Researcher: A methionine on a strand of CcmA, a cell shape-determining protein from Gammaproteobacteria, sits at the heart of the site for this 66-residue minibinder.

The target is: MKNKFSENVTTLISKSTEINGDLHFSGTLEVEGKIRGNIYADPEVAAEVRIRESGLVQGEIKAPSVIVNGLVEGDIYSSEHIELAAKARVVGNVYYHLIEMVMGSEVNGSLCHRTPAELKPKQLDIQQEVQQDMQQTTVSSEIEAVVVEASKISN

The starting binder is: SSTFKFTKEKQKRMWKKMEKLKEKYGSNFRIVLGGTEEDKKYPKPSKDGKKRFRYNPEDDSLEEIN

Structure prediction before any mutation:
């Protein structure tokens, strides 16, 4: 019994805080301090990262919703919505489905449009793809000849 | 396909084109890119009341959406 708690809990990394390492979070993460590492949202719940004006992230960000008003040195992957506020500075590429930009924001890298499916982390395990193993497998193992014969090409 | 890249040079061109909007609205507006076709037909209301303009990098067009 795994409940998805969709409570809107806010985690604040205060201005005086520096973290070295990766962060895994759910709910809202607000960053006023420094993070030297990657930021990953829990893929099973709605989540938002907010990089405040004083905030610095040196690493990648993967979350459904991202709001930047500080400095990000790394790539951003957002499956739903990105906002770049007036003081946002991104050094890296931004992979987005929907992006809103305020005058003053800067990206030193490319803005790359993707579909939400391309941006979401892959959560499904092998159990739900049993039927697809025979179709998806082009050259995955030494049993390719056996599995491929069932794939309809040869009789 | 989703391989479109909006490089730094293209971003500069976009912002230079937006200078008239800055004169008319100050910095109180947003530029929107992407979204589904449904988002384009039925834009969600702005949460903060800022004017939003959709930019199409293919033809440099602007469209007010709210």
């Amino acid at each position: 019994m795994k409940n998805k708690f969709s409570e809107n809990v806010t985690t604040l990394i205060s201005k005086s805080t520096e973290i070295n390492g990766d962060l895994h979070f759910s709910g809202t993460l607000e960053v006023e301090g420094k993070i030297r590492g990657n930021i990953y949202a829990d893929p099973e719940v709605a989540a938002e990262v907010r990089i405040r004006e004083s905030g610095l992230v040196q690493g990648e960000i993967k979350a459904p919703s991202v709001i930047v008003n500080g400095l990000v040195e790394g790539d951003i992957y957002s499956s739903e919505h990105i906002e770049l506020a007036a003081k946002a500075r991104v050094v890296g590429n931004v992979y987005y489905h929907l992006i809103e930009m305020v005058m003053g924001s800067e990206v030193n890298g490319s803005l790359c449009h993707r579909t939400p499916a391309e941006l979401k982390p892959k959560q499904l395990d092998i159990q739900q793809e049993v039927q697809q193993d025979m179709q998806q497998t082009t050259v995955s193992s030494e049993i390719e000849a056996v599995v491929v014969e069932a794939s309809k090409i040869s009789n | 396909s989703s391989t479109f890249k909006f490089t730094k040079e293209k971003q500069k061109r976009m912002w230079k084109k937006m200078e008239k909007l800055k004169e008319k609205y100050g910095s109180n507006f947003r530029i929107v890119l992407g979204g589904t076709e449904e988002d384009k037909k039925y834009p969600k209301p702005s949460k903060d009341g800022k004017k939003r303009f959709r930019y199409n990098p293919e033809d440099d067009s602007l469209e007010e959406i709210n």

How do they meet?

Modeller: The binder's first strand pairs with the target strand carrying that methionine, M101, and its first helix covers the side chain. All structures and outcomes here are computed, so they are plausible but unconfirmed by measurement.

Researcher: What do the binder mutations Q11M, F29Y and R52F do?

Modeller: The mutant ranks lower. Helix residue Q11 gives up its hydrogen bond to the target's G109 backbone, and R52, on the second strand, its salt bridge to target E100. New packing against target M101, E106 and M103 apparently fails to compensate.

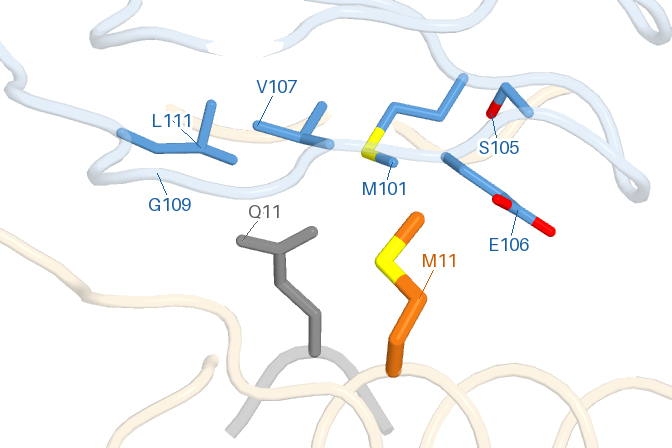
Q11M near target M101, E106 and G109, with the old side chain gray, the new orange and target residues blue. Each close-up shows one of several predicted models, with close polar atoms joined by dashes; only those that persist from model to model count as bonds in the text.

Researcher: And K8R, I31Y and D39S?

Modeller: They are computed to be strongly unfavorable. In the current lead, binder K8 rests on target N108 and binder I31 pairs with target M101. The mutant has no reliable placement, leaving the cause unclear.

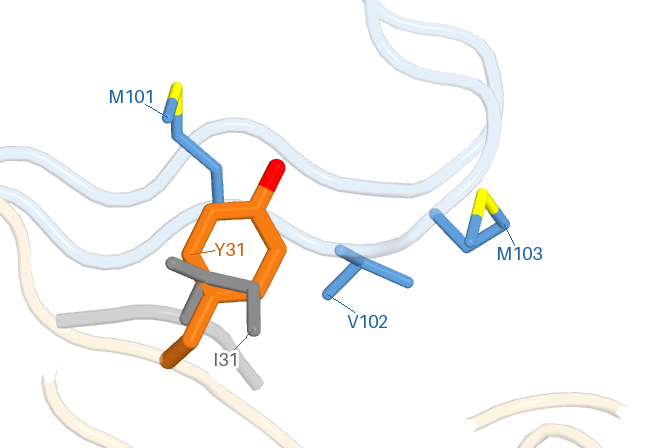
I31Y overlaid on the earlier pose, beside target M101, V102 and M103.

Researcher: What about Q11V, R30T and I31F?

Modeller: These badly underperform in silico, with no convincing docked structure. Valine cannot make glutamine's side-chain hydrogen bond, and threonine cannot replace the salt bridges from strand residue R30 to target E83 and E100. Either loss could matter.

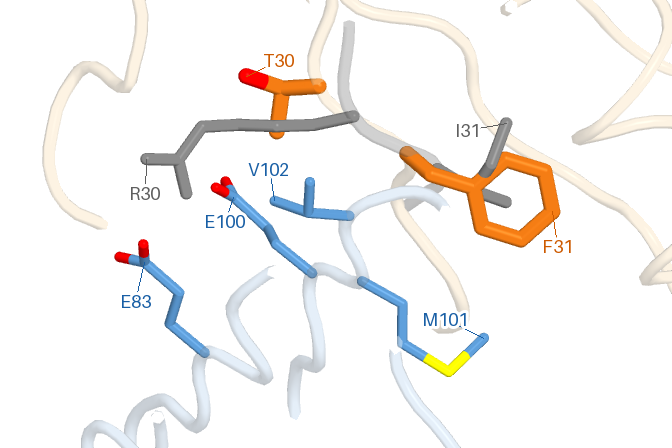
R30T and I31F overlaid on the earlier pose, near target E83, E100 and M101.

Researcher: S2N, R30H and R52K?

Modeller: The set is predicted to impair binding severely, and its position is uncertain. Both arginines originally pair with target glutamates; mostly neutral histidine and shorter lysine may reproduce that poorly.

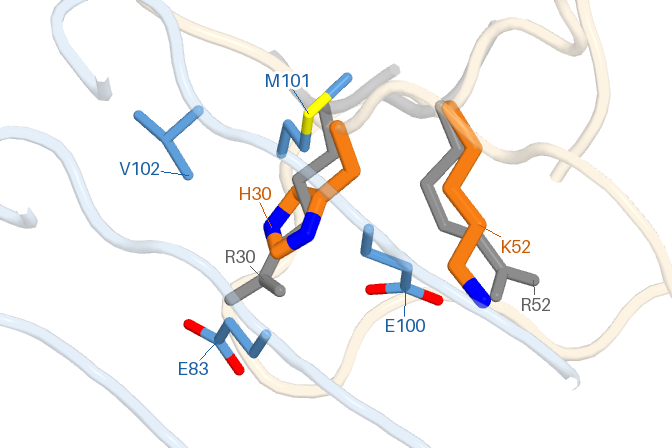
R30H and R52K overlaid on the earlier pose, near target E83 and E100.

Researcher: How do S27Y, R30Y and G35I fare?

Modeller: They rank far lower. Binder Y30 lies against target E83 and E100 without a complementary charge, while loop position 27 stays unengaged. Backbone bonds from binder G35 to target H97 and binder L33 to target I99 vanish, suggesting that the strand pairing frays.

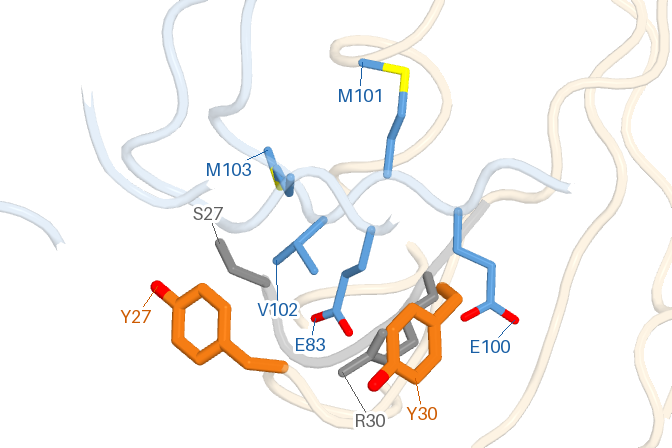
R30Y and S27Y with target E83, E100 and V102.

Researcher: And K5T with T7S?

Modeller: That pair is predicted to be tolerated, with no real gain, so it isn't kept. In the binder's N-terminal loop, position 5 still only grazes target S110 and L111, and position 7 has no lasting partner.

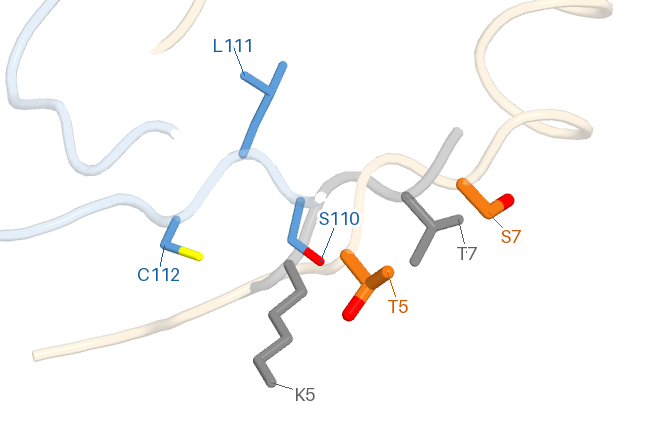
K5T and T7S near target S110, L111 and C112.

Researcher: F6M with I31Y?

Modeller: The ranking is about unchanged, and the current lead stays. Binder M6 adds a backbone bond to its packing on target L111, and binder Y31 adds packing to its backbone bond with target M101. Binder W15 loses contact with target V102 and M103, perhaps offsetting this. Evidently tyrosine can fit at 31.

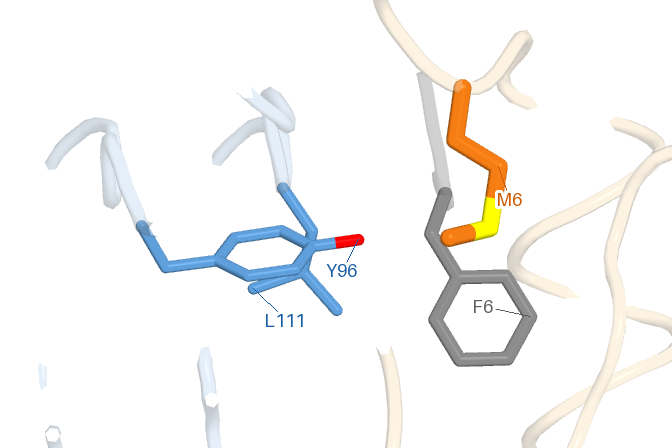
F6M beside target Y96 and L111.

Researcher: What happens with R30E and G35S?

Modeller: They are computed to be unfavorable. The binder docks differently, with these positions merely brushing target T10, S16 and T17. Repulsion between the new glutamate and target E83 and E100 plausibly disfavors the original site.

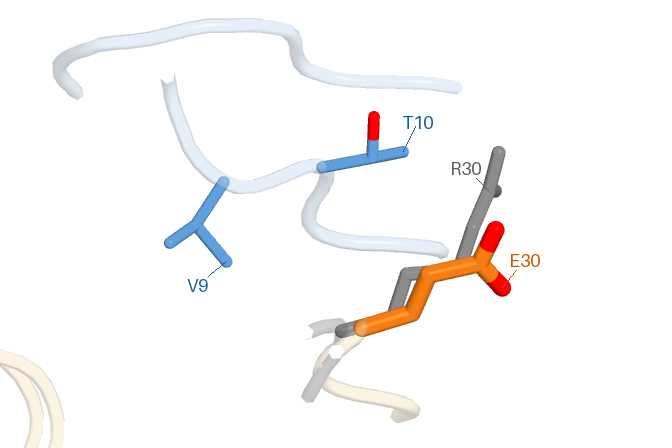
R30E near target V9 and T10, with the old binder overlaid on the new pose.

Researcher: F6E, Q11M and K22W?

Modeller: This mutant underperforms in silico. The binder shifts, position 6 leaves target L111, and position 11 loses its bond to target G109, although position 22 still meets target M103. A charged glutamate is probably a poor partner for leucine.

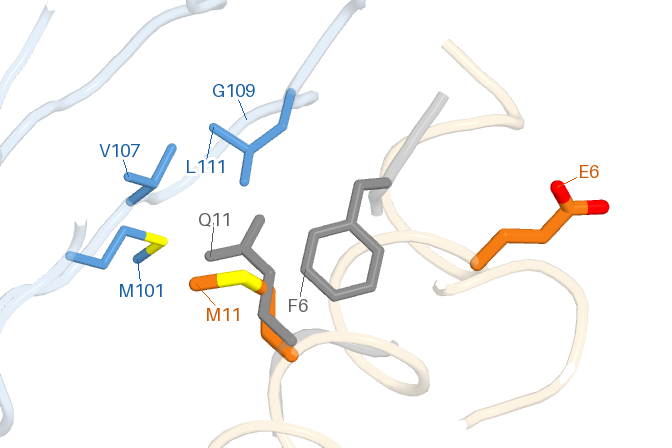
Q11M and F6E with target V107, G109 and L111.

Researcher: How about F4Y and I31M?

Modeller: They rank about level with the current lead and are not retained. Loop position 4, previously marginal, gains packing and a backbone bond with target H113, without evident benefit. Binder M31 preserves the bond to target M101, which uses only backbone atoms.

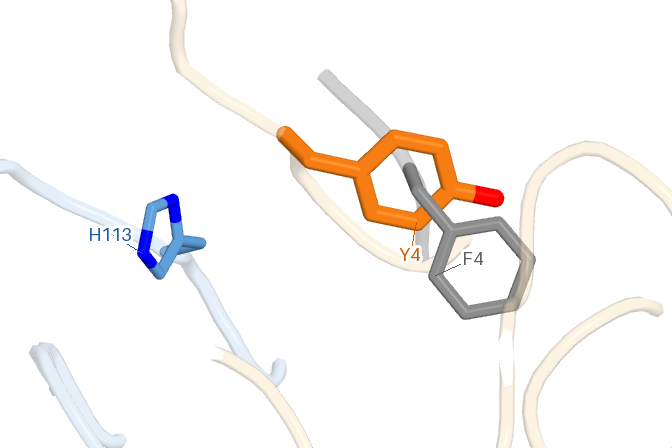
F4Y beside target H113.

Researcher: S2Q and L33V?

Modeller: The pair is predicted to be highly damaging. Binder Q2 gains a backbone bond to target H113, but strand position 33, though still paired, stops packing against target Y96 and I99. Valine seems too short for that hydrophobic patch.

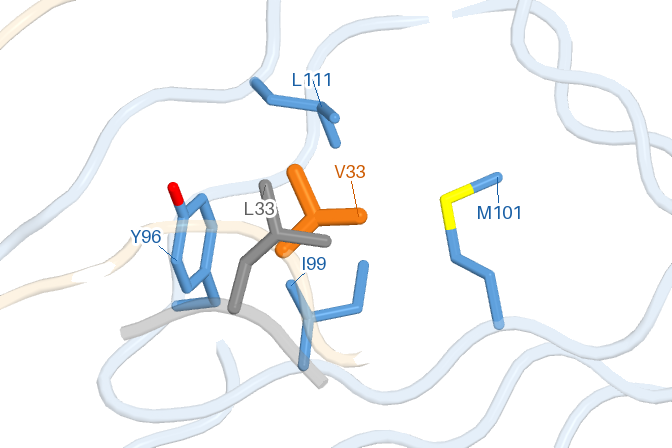
L33V among target Y96, I99, M101 and L111.

Researcher: What of T3D, T7Y and I31K?

Modeller: The mutant ranks far lower and cannot be placed with confidence. Binder positions 3 and 7 start with little or no contact. A charge at 31, near target M101, may be costly, but it isn't tested alone.

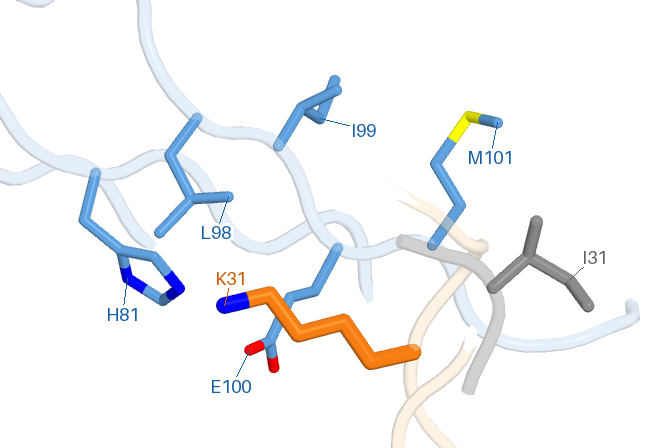
I31K overlaid on the earlier pose, near target I99, E100 and M101.

Researcher: And T3N, F6M and K44R?

Modeller: These are predicted to improve binding, and the mutant becomes the current lead. Binder M6 again adds a backbone bond to target L111. Binder N3 still just brushes target R114, and loop residue 44 now skims target H81 and L98. F6M brought no gain alongside I31Y, so the credit belongs to the combination.

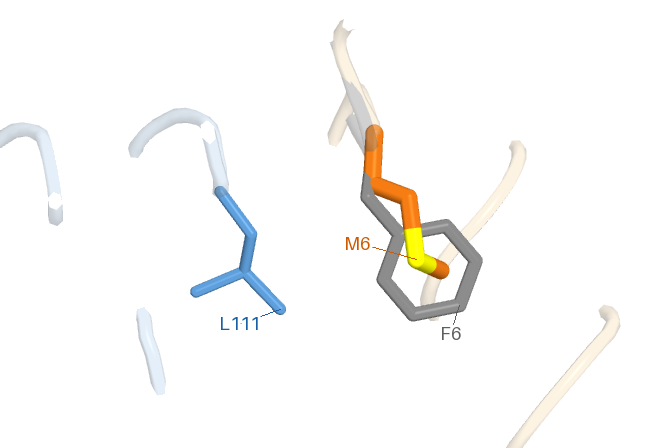
F6M beside target L111.

Researcher: Q11D with V32A?

Modeller: That is computed to be very unfavorable. Position 11 loses target G109 and L111, and alanine scarcely reaches target E100. The binder shifts, and its N-terminal loop loses backbone bonds to target L111 and H113. The longer side chains may help hold that loop in register.

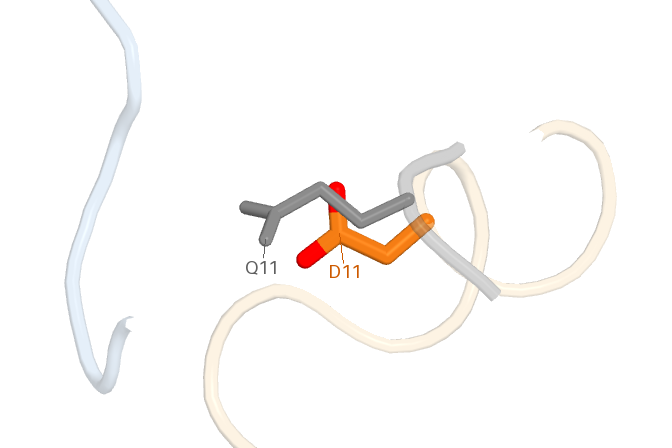
Q11D, with the old binder overlaid on the new pose.

Researcher: What do S2R, K8Y and D39I do?

Modeller: They underperform in silico. Binder R2 bonds to target H113 and binder I39, in the second helix, meets target L98. However, hydrogen bonds from binder K8 to target N108 and binder G35 to target H97 disappear, possibly outweighing those gains.

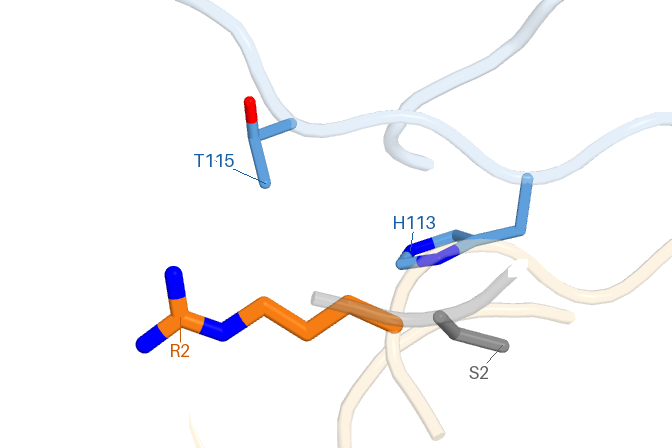
S2R near target H113 and T115.

Researcher: S2E, F4L and L33F?

Modeller: Together they are predicted to impair binding. Position 2 loses its faint contacts, position 4 keeps its backbone bond to target H113, and position 33 extends its packing to target L111. The contacts don't readily explain the decline.

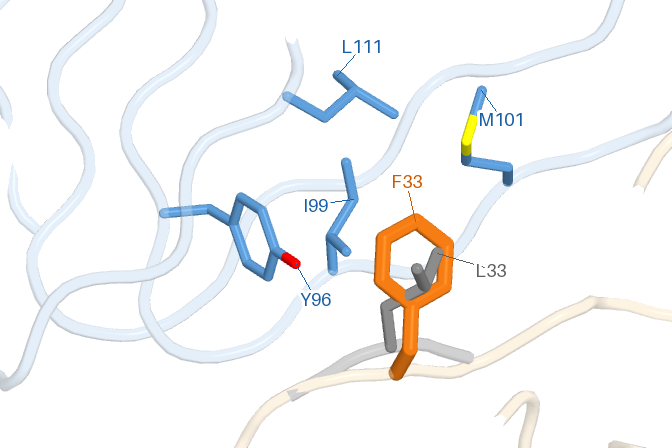
L33F among target Y96, I99, M101 and L111.

Researcher: How about F4Y and K40I?

Modeller: This mutant outperforms the current lead in silico and replaces it. Binder Y4 keeps its backbone bond, now lies against target H113 and hydrogen-bonds to target Y96, plausibly through its added hydroxyl. Position 40 stays off the target, but neighboring binder D39 gains a bond to target H97. F4Y was neutral with I31M, so context or K40I may matter.

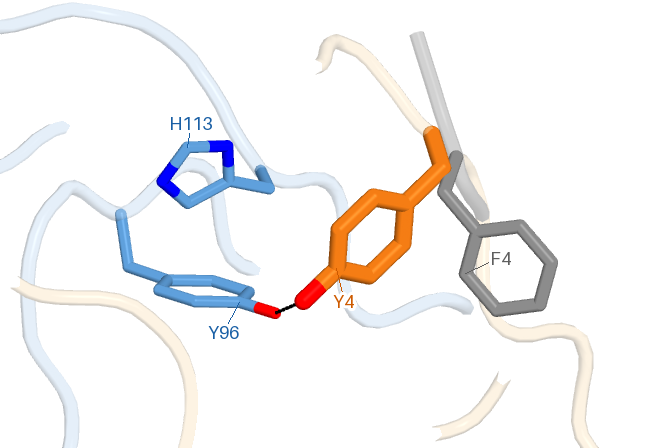
F4Y with target Y96 and H113.

Researcher: And K5T, W15Y and D39E?

Modeller: They are predicted to be advantageous and are kept. Binder T5 trades packing on target S110 for a hydrogen bond to target R114. Binder Y15 still covers target M101 and adds a bond to the target's V107 backbone. Position 39 keeps its bond to target H97, and binder R44 gains a salt bridge to target E80. These polar links may help collectively.

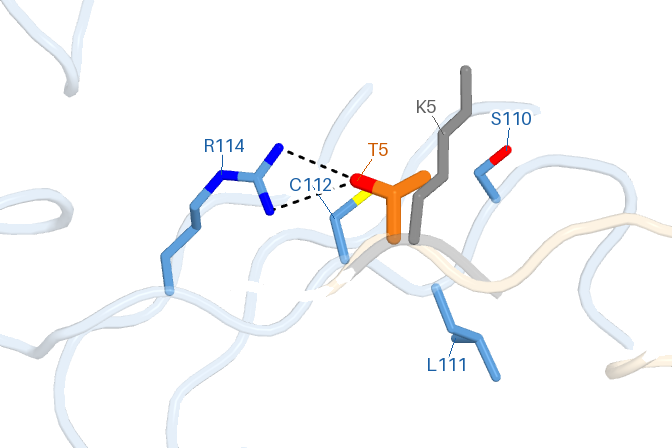
K5T near target S110, C112 and R114.

Researcher: Which design comes out best overall?

Modeller: That last mutant, which carries T3N, F4Y, K5T, F6M, W15Y, D39E, K40I and K44R. It ranks far higher than the start, with a confidently predicted interface.

Its sequence is: SSNYTMTKEKQKRMYKKMEKLKEKYGSNFRIVLGGTEEEIKYPRPSKDGKKRFRYNPEDDSLEEIN

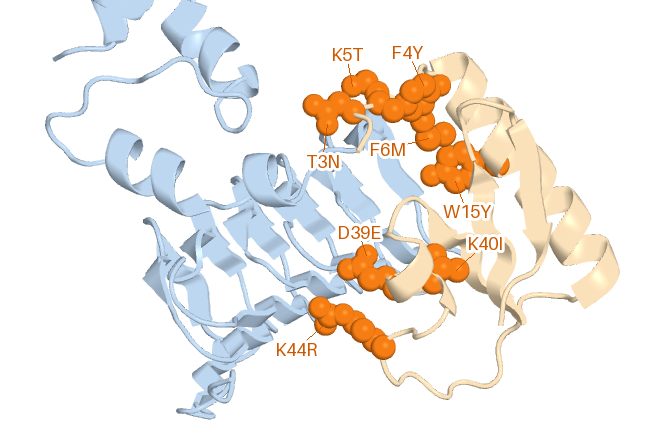
The final complex, with the target pale blue, the binder pale orange and mutated side chains as orange spheres.

Researcher: So what does this target want from a binder?

Modeller: The predictions favor backbone pairing along two stretches: binder positions 31, 33 and 35 with target M101, I99 and H97, and binder positions 4 and 6 with target H113 and L111. They also favor hydrophobic cover, with leucine at 33 against target Y96 and I99, methionine at 6 against target L111, and binder M14 and Y15 over target M101. The preferred polar partners are arginines at 30 and 52 for the target's E83 and E100 patch, and glutamine at 11 for its backbone.

Mutants that replace those arginines or that glutamine, resize binder L33, replace binder G35, or put a charge at binder position 6 or 31 all rank lower. Each of those changes comes with other mutations, so avoiding them is an inference from combinations.